# Redesigning a minibinder against LptC

The target is the lipopolysaccharide export system protein LptC.

Target sequence: MNRYIKWLVALAIGYALWSYWAAPHSGIQDSTDYQVVDGVHHSDQFMMTNLAPYAGEFRVLSKENYNLGREAELSPVDFALGWDRMADPAVYKQLSIRQSNRWYYWRYENAPPIPVNEISSQSANTHLIPATKAIAKQLAQIDQDNLIYLKGQLVEVKAQDGWTWRSSLSREDTGNGACELMLVEEVRVISKS

Starting binder sequence: LSEKEIEIIERNMDEFSDAIFAILDELKKSDYSDEEKFRILSIRYKEEFEEFLDNVFRELEAV

Predicted complex (target, then binder):
């Protein structure tokens, strides 16, 4: 393909993508603090591809540890995270929240504390891959009800044998496997409650 | 623009366009949905374009 045709096609793609750049995004993504230098991270056993920067302040609605299998080698812990109205204890504490089998569940008794679509769009189950042993230790010390800051990347992980594990990127996915897979590069506890 | 400045811009445009086509090829081979592909492309395009601009300005300043 001619060099100038390549340039024109690349610029045309940028023009077509303009609506995505102008559209509001959830508070989980669009951190200007991150740049992906090469878009790929490597380990001895896994290739990780960065899909999106991911940062924000989150309420830990529930925590579940995992100790066995390949998924647990990458992600020893899941957090059910809430933000916006779902970070408010007056809201999320009206829900019965639990995690099981890499999934997150919530229930209400009589009426939802906020519209159901807001519960679904302002909370997510996130599989956490610590970038370092220090991050792993910090994540292990975080508990339900903590307000935390997380910063890192949503990723796709591939093993040499073709096994893959891929983050959800859509906030409109509700309830059915809408889980983020996050490489955690920074974590801080903002408050214990 | 000097000949050197034009070369800097053209080379960086080549690298940027090649990076975008590499991303398209990766997405074509993936099993992501069309929506996921478009979202991934929009994020990675922005990153590549910002890198392109940073490189051009840095190299032009050094001339």
């Amino acid at each position: 393909m001619n060099r100038y045709i390549k340039w024109l096609v690349a610029l045309a793609i940028g023009y077509a993508l303009w609506s995505y750049w102008a559209a509001p995004h959830s508070g989980i993504q669009d951190s200007t603090d991150y740049q992906v230098v090469d878009g790929v991270h490597h380990s001895d056993q896994f290739m990780m591809t960065n899909l999106a920067p991911y940062a924000g302040e989150f309420r830990v609605l529930s925590k579940e540890n995992y100790n066995l299998g390949r998924e647990a080698e990458l992600s020893p812990v899941d957090f059910a995270l809430g933000w916006d109205r779902m970070a408010d204890p007056a809201v999320y504490k009206q829900l019965s929240i639990r995690q099981s089998n890499r999934w997150y569940y919530w229930r209400y008794e009589n009426a939802p504390p906020i519209p159901v679509n807001e519960i679904s769009s302002q909370s997510a189950n996130t599989h956490l891959i610590p970038a370092t042993k220090a991050i792993a230790k910090q994540l292990a010390q975080i508990d339900q009800d903590n307000l935390i800051y997380l910063k890192g990347q949503l990723v796709e992980v591939k093993a040499q044998d073709g096994w893959t594990w891929r983050s959800s990127l859509s906030r409109e996915d509700t309830g059915n496997g809408a889980c983020e897979l996050m490489l955690v590069e920074e974590v801080r506890v903002i408050s214990k409650s | 623009l000097s000949e050197k400045e034009i070369e800097i811009i053209e080379r960086n445009m080549d690298e940027f366009s090649d990076a975008i086509f590499a991303i398209l090829d990766e997405l074509k081979k993936s099993d992501y949905s069309d929506e996921e592909k478009f979202r991934i492309l929009s994020i990675r395009y922005k990153e590549e374009f910002e890198e392109f601009l940073d490189n051009v300005f840095r190299e032009l300043e050094a001339v």

All structures and outcomes described here are computed predictions about the binding interface, not measurements.

## Positions along both binder helices

Step 1 makes two replacements in the binder's helix 2, phenylalanine 38 to leucine and serine 42 to methionine. Phe38 rests against the target's Leu17 and Tyr20, and Ser42 against Leu17. The variant's affinity is estimated to be close to that of the parent, meaning the best design so far, and the starting binder keeps that role.

The binder shifts on the target. Leu38 retains only Tyr20, while Met42 reaches Leu17, Tyr20 and Trp21. Packing gained at one position may offset packing lost at the other.

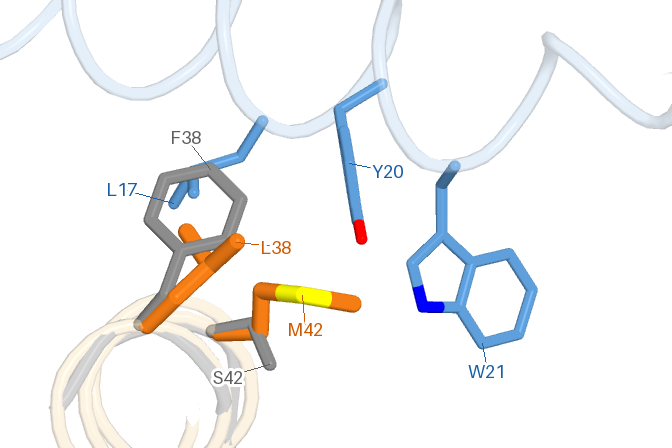
Phenylalanine 38 to leucine and serine 42 to methionine beside target Leu17, Tyr20 and Trp21, with old side chains gray, new ones orange and target residues blue. Here and below, any dashes link polar atoms that lie close in one sampled model; the discussion ignores those that don't recur across predictions.

Step 2 changes serine 17 to phenylalanine in helix 1 and isoleucine 40 to tryptophan in helix 2. Ser17 lies against the target's Lys6 and Trp7, and Ile40 against Leu169. Against the parent, this variant loses on predicted affinity and is set aside.

It cannot be placed reliably on the target, so its contacts are unknown. A ring may crowd the space that suits a small serine, but the tryptophan could also be responsible.

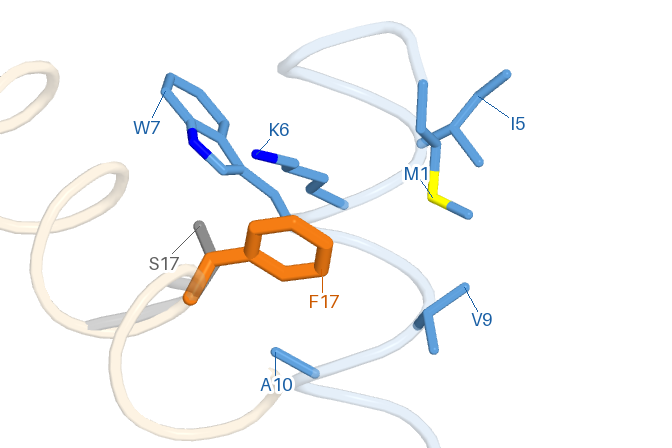
Serine 17 to phenylalanine, overlaid on the parent's pose near target Lys6, Trp7 and Ala10.

Step 3 changes glutamate 15 to isoleucine, at a helix 1 position with no lasting target contact. With this replacement, binding is expected to stay flat, and the parent is retained.

Although the binder moves, Ile15 finds no steady partner either. A hydrophobic side chain presumably adds little without a surface to bury itself against.

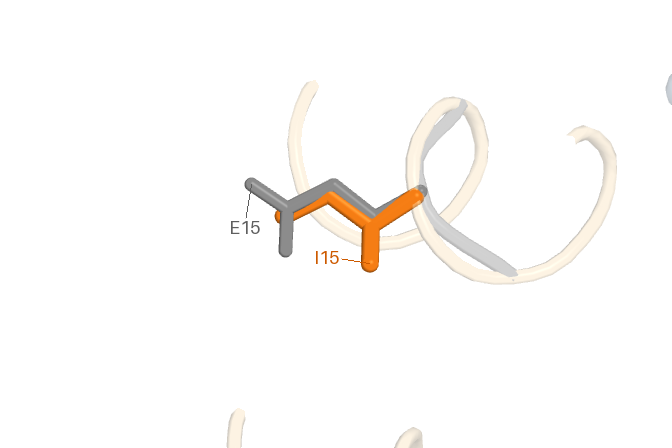
Glutamate 15 to isoleucine, with no target residue near enough to appear.

Step 4 changes leucine 1 to methionine at the binder's amino terminus, which has no consistent contact with the target. In the model, the variant looks like neither a better nor a worse binder than the parent, which stays.

The new methionine also remains unengaged. The binder repositions and its Phe16 meets the target's Ala10, evidently without much benefit.

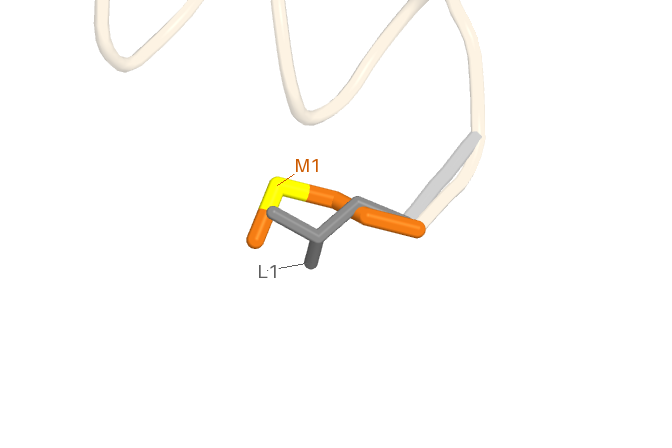
Leucine 1 to methionine, with no target residue within drawing distance.

## Helix 2 and neighboring contacts

Step 5 changes leucine 41 to phenylalanine and glutamate 47 to alanine, both in helix 2. Leu41 only grazes the target's Ile13 and Leu17, while Glu47 lies against Val36. The predicted bond with the target is much stronger than in the parent, and this variant becomes the new parent.

Phe41 now sits firmly against Ile13 and Leu17, and Ala47 meets the target's Arg85. The binder settles into a different position, in which its Glu36 forms a salt bridge with the target's Arg59, its Tyr32 meets Pro89 and its Phe16 meets Ala10. Its Ser42 leaves Leu17. The larger ring plausibly fills a hydrophobic gap that leucine hardly spans, but its contribution cannot be separated from that of Ala47.

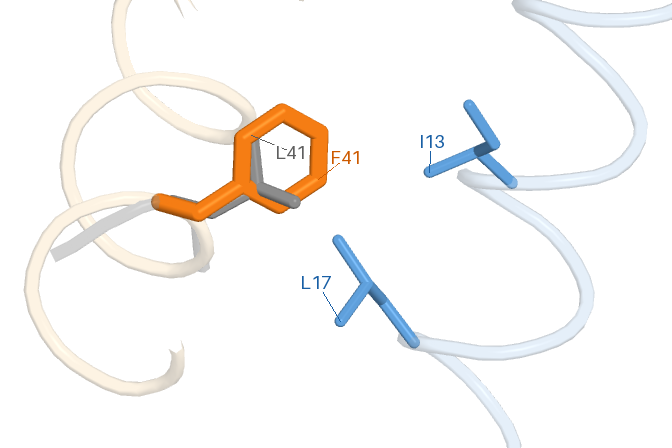
Leucine 41 to phenylalanine beside target Ile13 and Leu17.

Step 6 changes arginine 39 to leucine, phenylalanine 41 to glycine and isoleucine 43 to leucine. In the current parent, Arg39 forms a salt bridge with the target's Glu57 and leans on Leu147 and Ile190. Phe41 covers Ile13 and Leu17, and Ile43 touches Asp84, Arg85 and Ala87. The computed outcome is strongly negative for binding, so the parent stands.

Gly41 holds no steady contact. The binder slides, bringing Leu39 to the target's Leu169 and Ser170, and Leu43 to Ala52, much where these positions began. The binder's Glu36 trades Arg59 and Ser191 for a salt bridge with Arg166. Losing a charge pair and an aromatic ring probably undermines the parent's placement, and glycine may also loosen the helix.

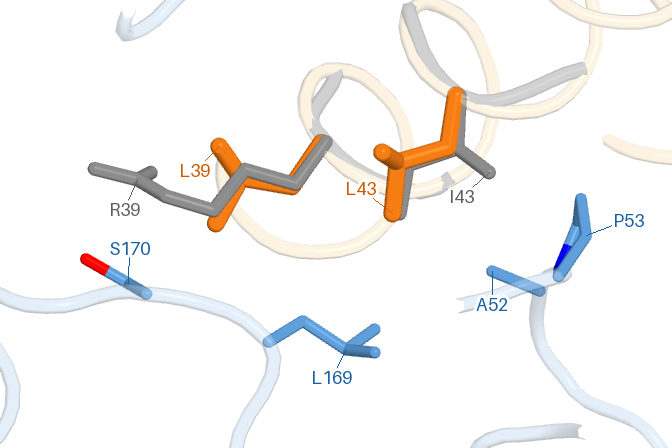
Arginine 39 to leucine and isoleucine 43 to leucine near target Ala52, Pro53, Leu169 and Ser170.

Step 7 changes phenylalanine 21 to histidine in helix 1 and glutamate 35 to arginine in helix 2. Phe21 nestles against the target's Met1, Lys6 and Val9, whereas Glu35 just brushes Ile190. The variant's affinity is estimated to be far lower than the parent's, and it is dropped.

No dependable model of the complex emerges. Histidine is more polar than phenylalanine and may suit this largely nonpolar patch poorly, though the charge reversal at position 35 could also matter.

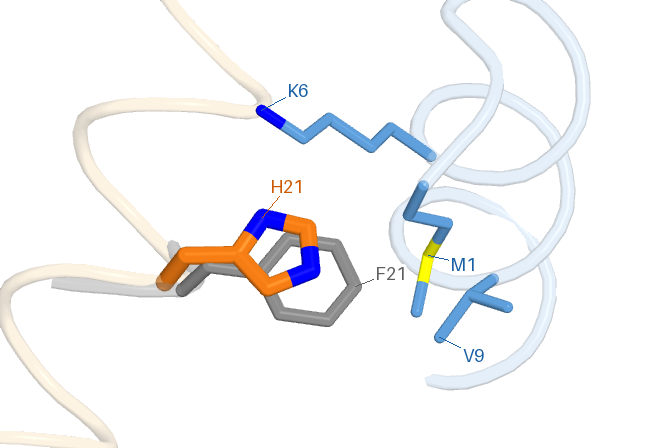
Phenylalanine 21 to histidine, overlaid on the parent's pose beside target Met1, Lys6 and Val9.

Step 8 changes glutamate 36 to alanine, phenylalanine 41 to leucine and isoleucine 43 to asparagine. Glu36 pairs with the target's Arg59 and hydrogen-bonds to Ser191. Phe41 lies on Ile13 and Leu17, and Ile43 on Asp84, Arg85 and Ala87. This variant loses heavily to the parent on predicted affinity and is discarded.

Ala36 has no steady partner, and Leu41 again only skims Ile13 and Leu17. As the binder shifts, Asn43 moves to the target's Asn65 and hydrogen-bonds to Asn67. That new bond apparently cannot repay the lost salt bridge and packing, although no single replacement can be blamed.

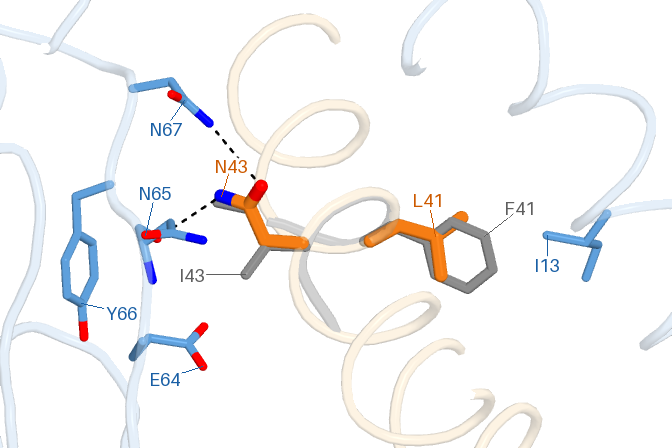
Isoleucine 43 to asparagine and phenylalanine 41 to leucine, with target Ile13, Asn65 and Asn67 among the residues drawn.

Step 9 changes serine 42 to leucine alone. In this parent, Ser42 hydrogen-bonds to the target's Trp21. With the replacement, binding is predicted to go up, and the variant becomes the parent.

Leu42 fits against Leu17, Tyr20 and Trp21, and a backbone hydrogen bond links it to Trp21. The binder's Lys46 gains a salt bridge with the target's Asp84, while its Arg39, Ile43 and Tyr45 each give up some packing. Burying a nonpolar side chain against this aliphatic and aromatic patch is the likely benefit. Methionine reaches the same patch in step 1 without a net gain, but in another parent and with Phe38 also replaced.

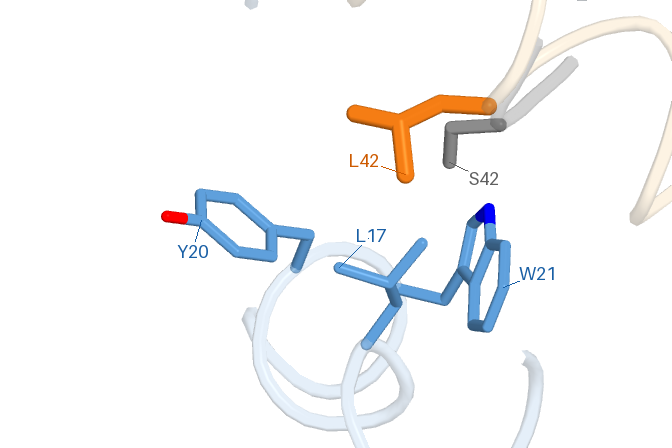
Serine 42 to leucine beside target Leu17, Tyr20 and Trp21.

## The helix faces and outlying positions

Step 10 changes aspartate 18 to glutamate, phenylalanine 38 to isoleucine and tyrosine 45 to valine. Asp18 forms a salt bridge with the target's Lys6, and Phe38 rests on Leu17 and Tyr20. Tyr45 lies along Ile13, Gly14 and Trp21 and hydrogen-bonds to the backbone of Ala10 and Gly14. In the model, the variant looks like a far worse binder than the parent, which is kept.

The binder moves, Glu18 and Ile38 have no lasting contacts, and Val45 touches only the target's Ala12. The binder's Glu10 and Met13 also lose their packing on Trp7. Valine has neither the reach nor the hydroxyl of tyrosine, and removing two rings together probably weakens the grip on this target helix.

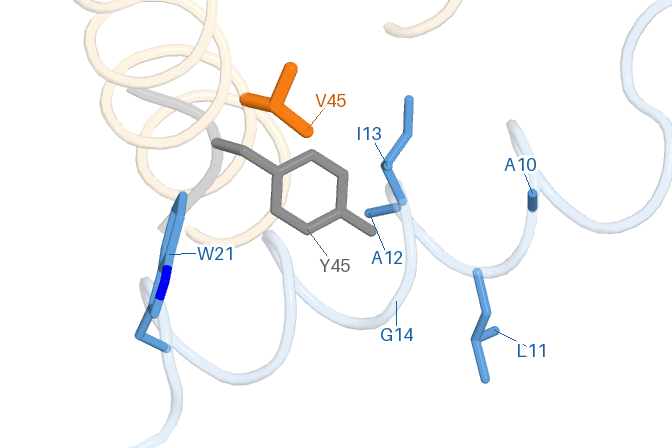
Tyrosine 45 to valine near target Ala10, Ala12, Ile13, Gly14 and Trp21.

Step 11 changes valine 56 to alanine, at a helix 2 position that does not steadily touch the target. The modelled bond is about as strong as in the parent, so the replacement is not adopted.

Ala56 is likewise out of contact, which probably explains the indifference.

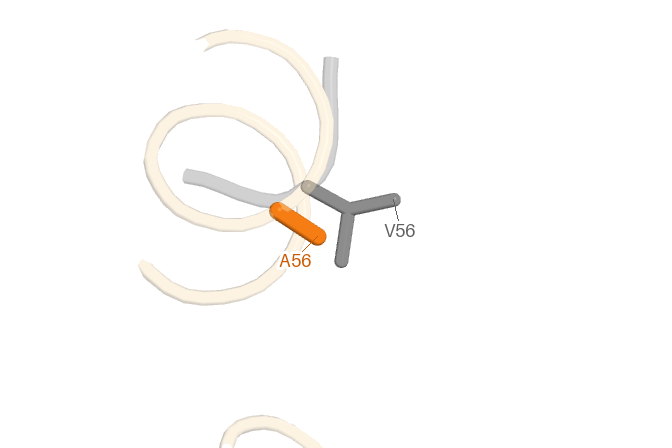
Valine 56 to alanine, with no target residue close enough to show.

Step 12 changes glutamate 5 to lysine in helix 1, along with isoleucine 40 to leucine and glutamate 59 to glutamine in helix 2. Ile40 now rests on the target's Pro89, and neither glutamate has a steady partner. The computed outcome is positive for binding, and all three replacements pass into the new parent.

Leu40 lies against the target's Asp88, while Lys5 and Gln59 stay clear of the interface. The binder's Ile43 regains Arg85 but leaves Ala87, its Arg39 leaves Leu147, and its Glu36 leaves Ser193. These exchanges do not clearly explain the gain. Leucine's shape or the binder's reduced negative charge could each contribute.

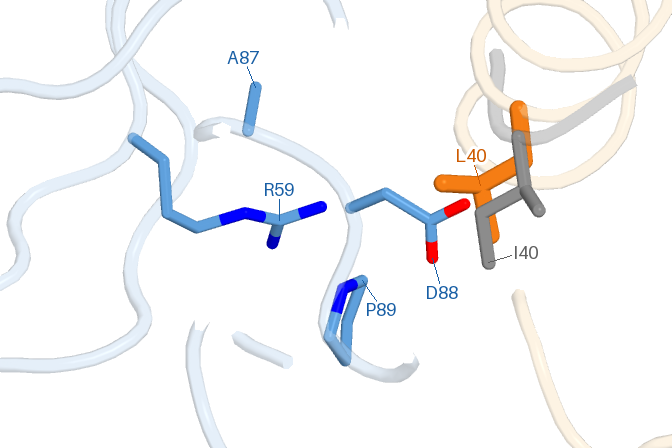
Isoleucine 40 to leucine near target Arg59, Ala87, Asp88 and Pro89.

## Around the salt bridges

Step 13 changes serine 17 to glutamine and aspartate 18 to tryptophan in helix 1. Ser17 sits against the target's Lys6 and Trp7, and Asp18 pairs with Lys6. Affinity is estimated to be far lower than the parent's, and the variant is rejected.

Its position on the target is uncertain. Both side chains grow and a negative charge disappears, so crowding and a lost salt bridge are both plausible causes.

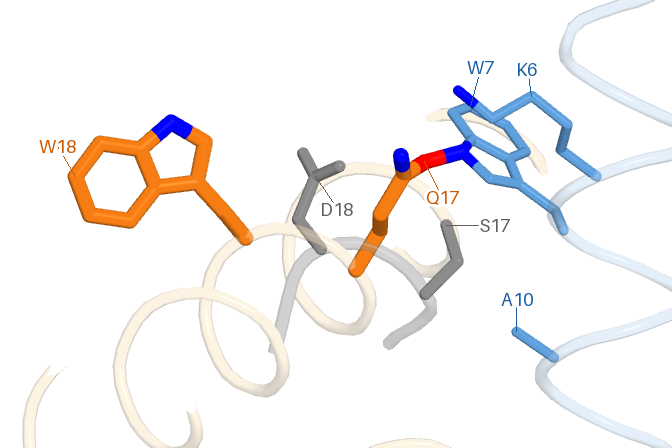
Serine 17 to glutamine and aspartate 18 to tryptophan near target Lys6, Trp7 and Ala10.

Step 14 changes only aspartate 18 to tryptophan, again at the residue paired with the target's Lys6. Against the parent, the variant loses by a wide margin on predicted affinity and is not kept.

Again there is no trustworthy placement. This replacement is thus sufficient for a large predicted loss, and the previous step says little about Gln17. Tryptophan cannot form the salt bridge, and even glutamate fails to hold it among the changes of step 10, suggesting that both charge and length matter.

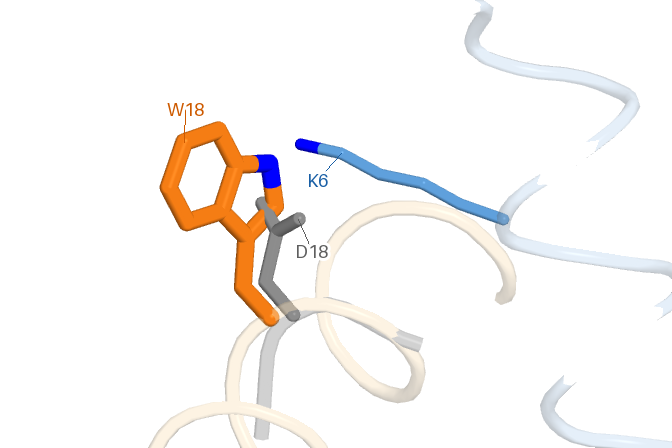
Aspartate 18 to tryptophan, overlaid on the parent's pose beside target Lys6.

Step 15 changes methionine 13 to glutamine in helix 1, with glutamate 36 to phenylalanine and leucine 40 to arginine in helix 2. Met13 lies on the target's Trp7 and Leu11, Glu36 bonds with Arg59 and Ser191, and Leu40 touches Asp88. With these replacements, binding is expected to go down sharply, and the parent remains.

The complex cannot be modelled with confidence. Glutamine brings polarity to a hydrophobic patch, phenylalanine cannot pair with Arg59, and arginine adds length and charge. Any of these could be responsible.

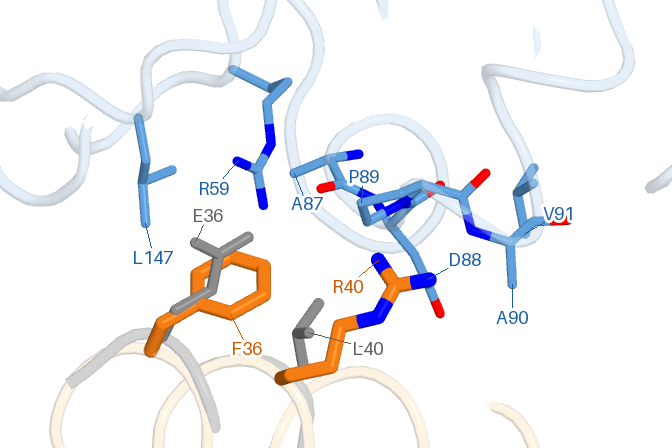
Glutamate 36 to phenylalanine and leucine 40 to arginine, overlaid on the parent's pose near target Arg59, Asp88 and Pro89.

## The resulting design

The best design overall comes from step 12. It carries Phe41 and Ala47 from step 5, Leu42 from step 9, and Lys5, Leu40 and Gln59 from step 12. Its interface is modelled with confidence, and its predicted binding is far better than that of the starting binder.

Final binder sequence: LSEKKIEIIERNMDEFSDAIFAILDELKKSDYSDEEKFRLFLIRYKAEFEEFLDNVFRQLEAV

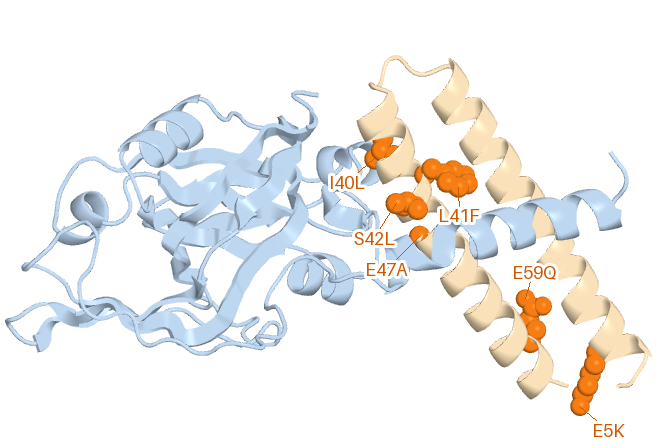
The whole final complex, with the target pale blue, the binder pale orange and side chains that differ from the start as orange spheres.

## What LptC asks of a binder

The predictions favor broad hydrophobic coverage of the target's amino-terminal helix. The binder's Phe38, Phe41, Leu42 and Tyr45 cover the stretch from Ile13 to Trp21, with the tyrosine also bonding to the target's backbone. Its Met13, Phe16, Ile20 and Phe21 cover the stretch from Met1 to Leu11, and a small Ser17 fits beside Lys6 and Trp7.

They also favor complementary charges around this core. The binder's Glu10 and Asp14 pair with the target's Arg3, Asp18 with Lys6, Glu36 with Arg59, Arg39 with Glu57, and Arg44 with Asp88. Beside the target's Asp84, Arg85 and Asp88, the favored binder residues are the aliphatic Leu40, Ile43 and Ala47.

The predictions argue against shrinking the aromatic residues, removing the paired charges or adding bulk at positions 17, 18 and 40, while single replacements away from the interface make little difference. Only the gain from Leu42 and the loss from Trp18 are isolated effects, so the other side-chain preferences are inferred from contacts and combined replacements.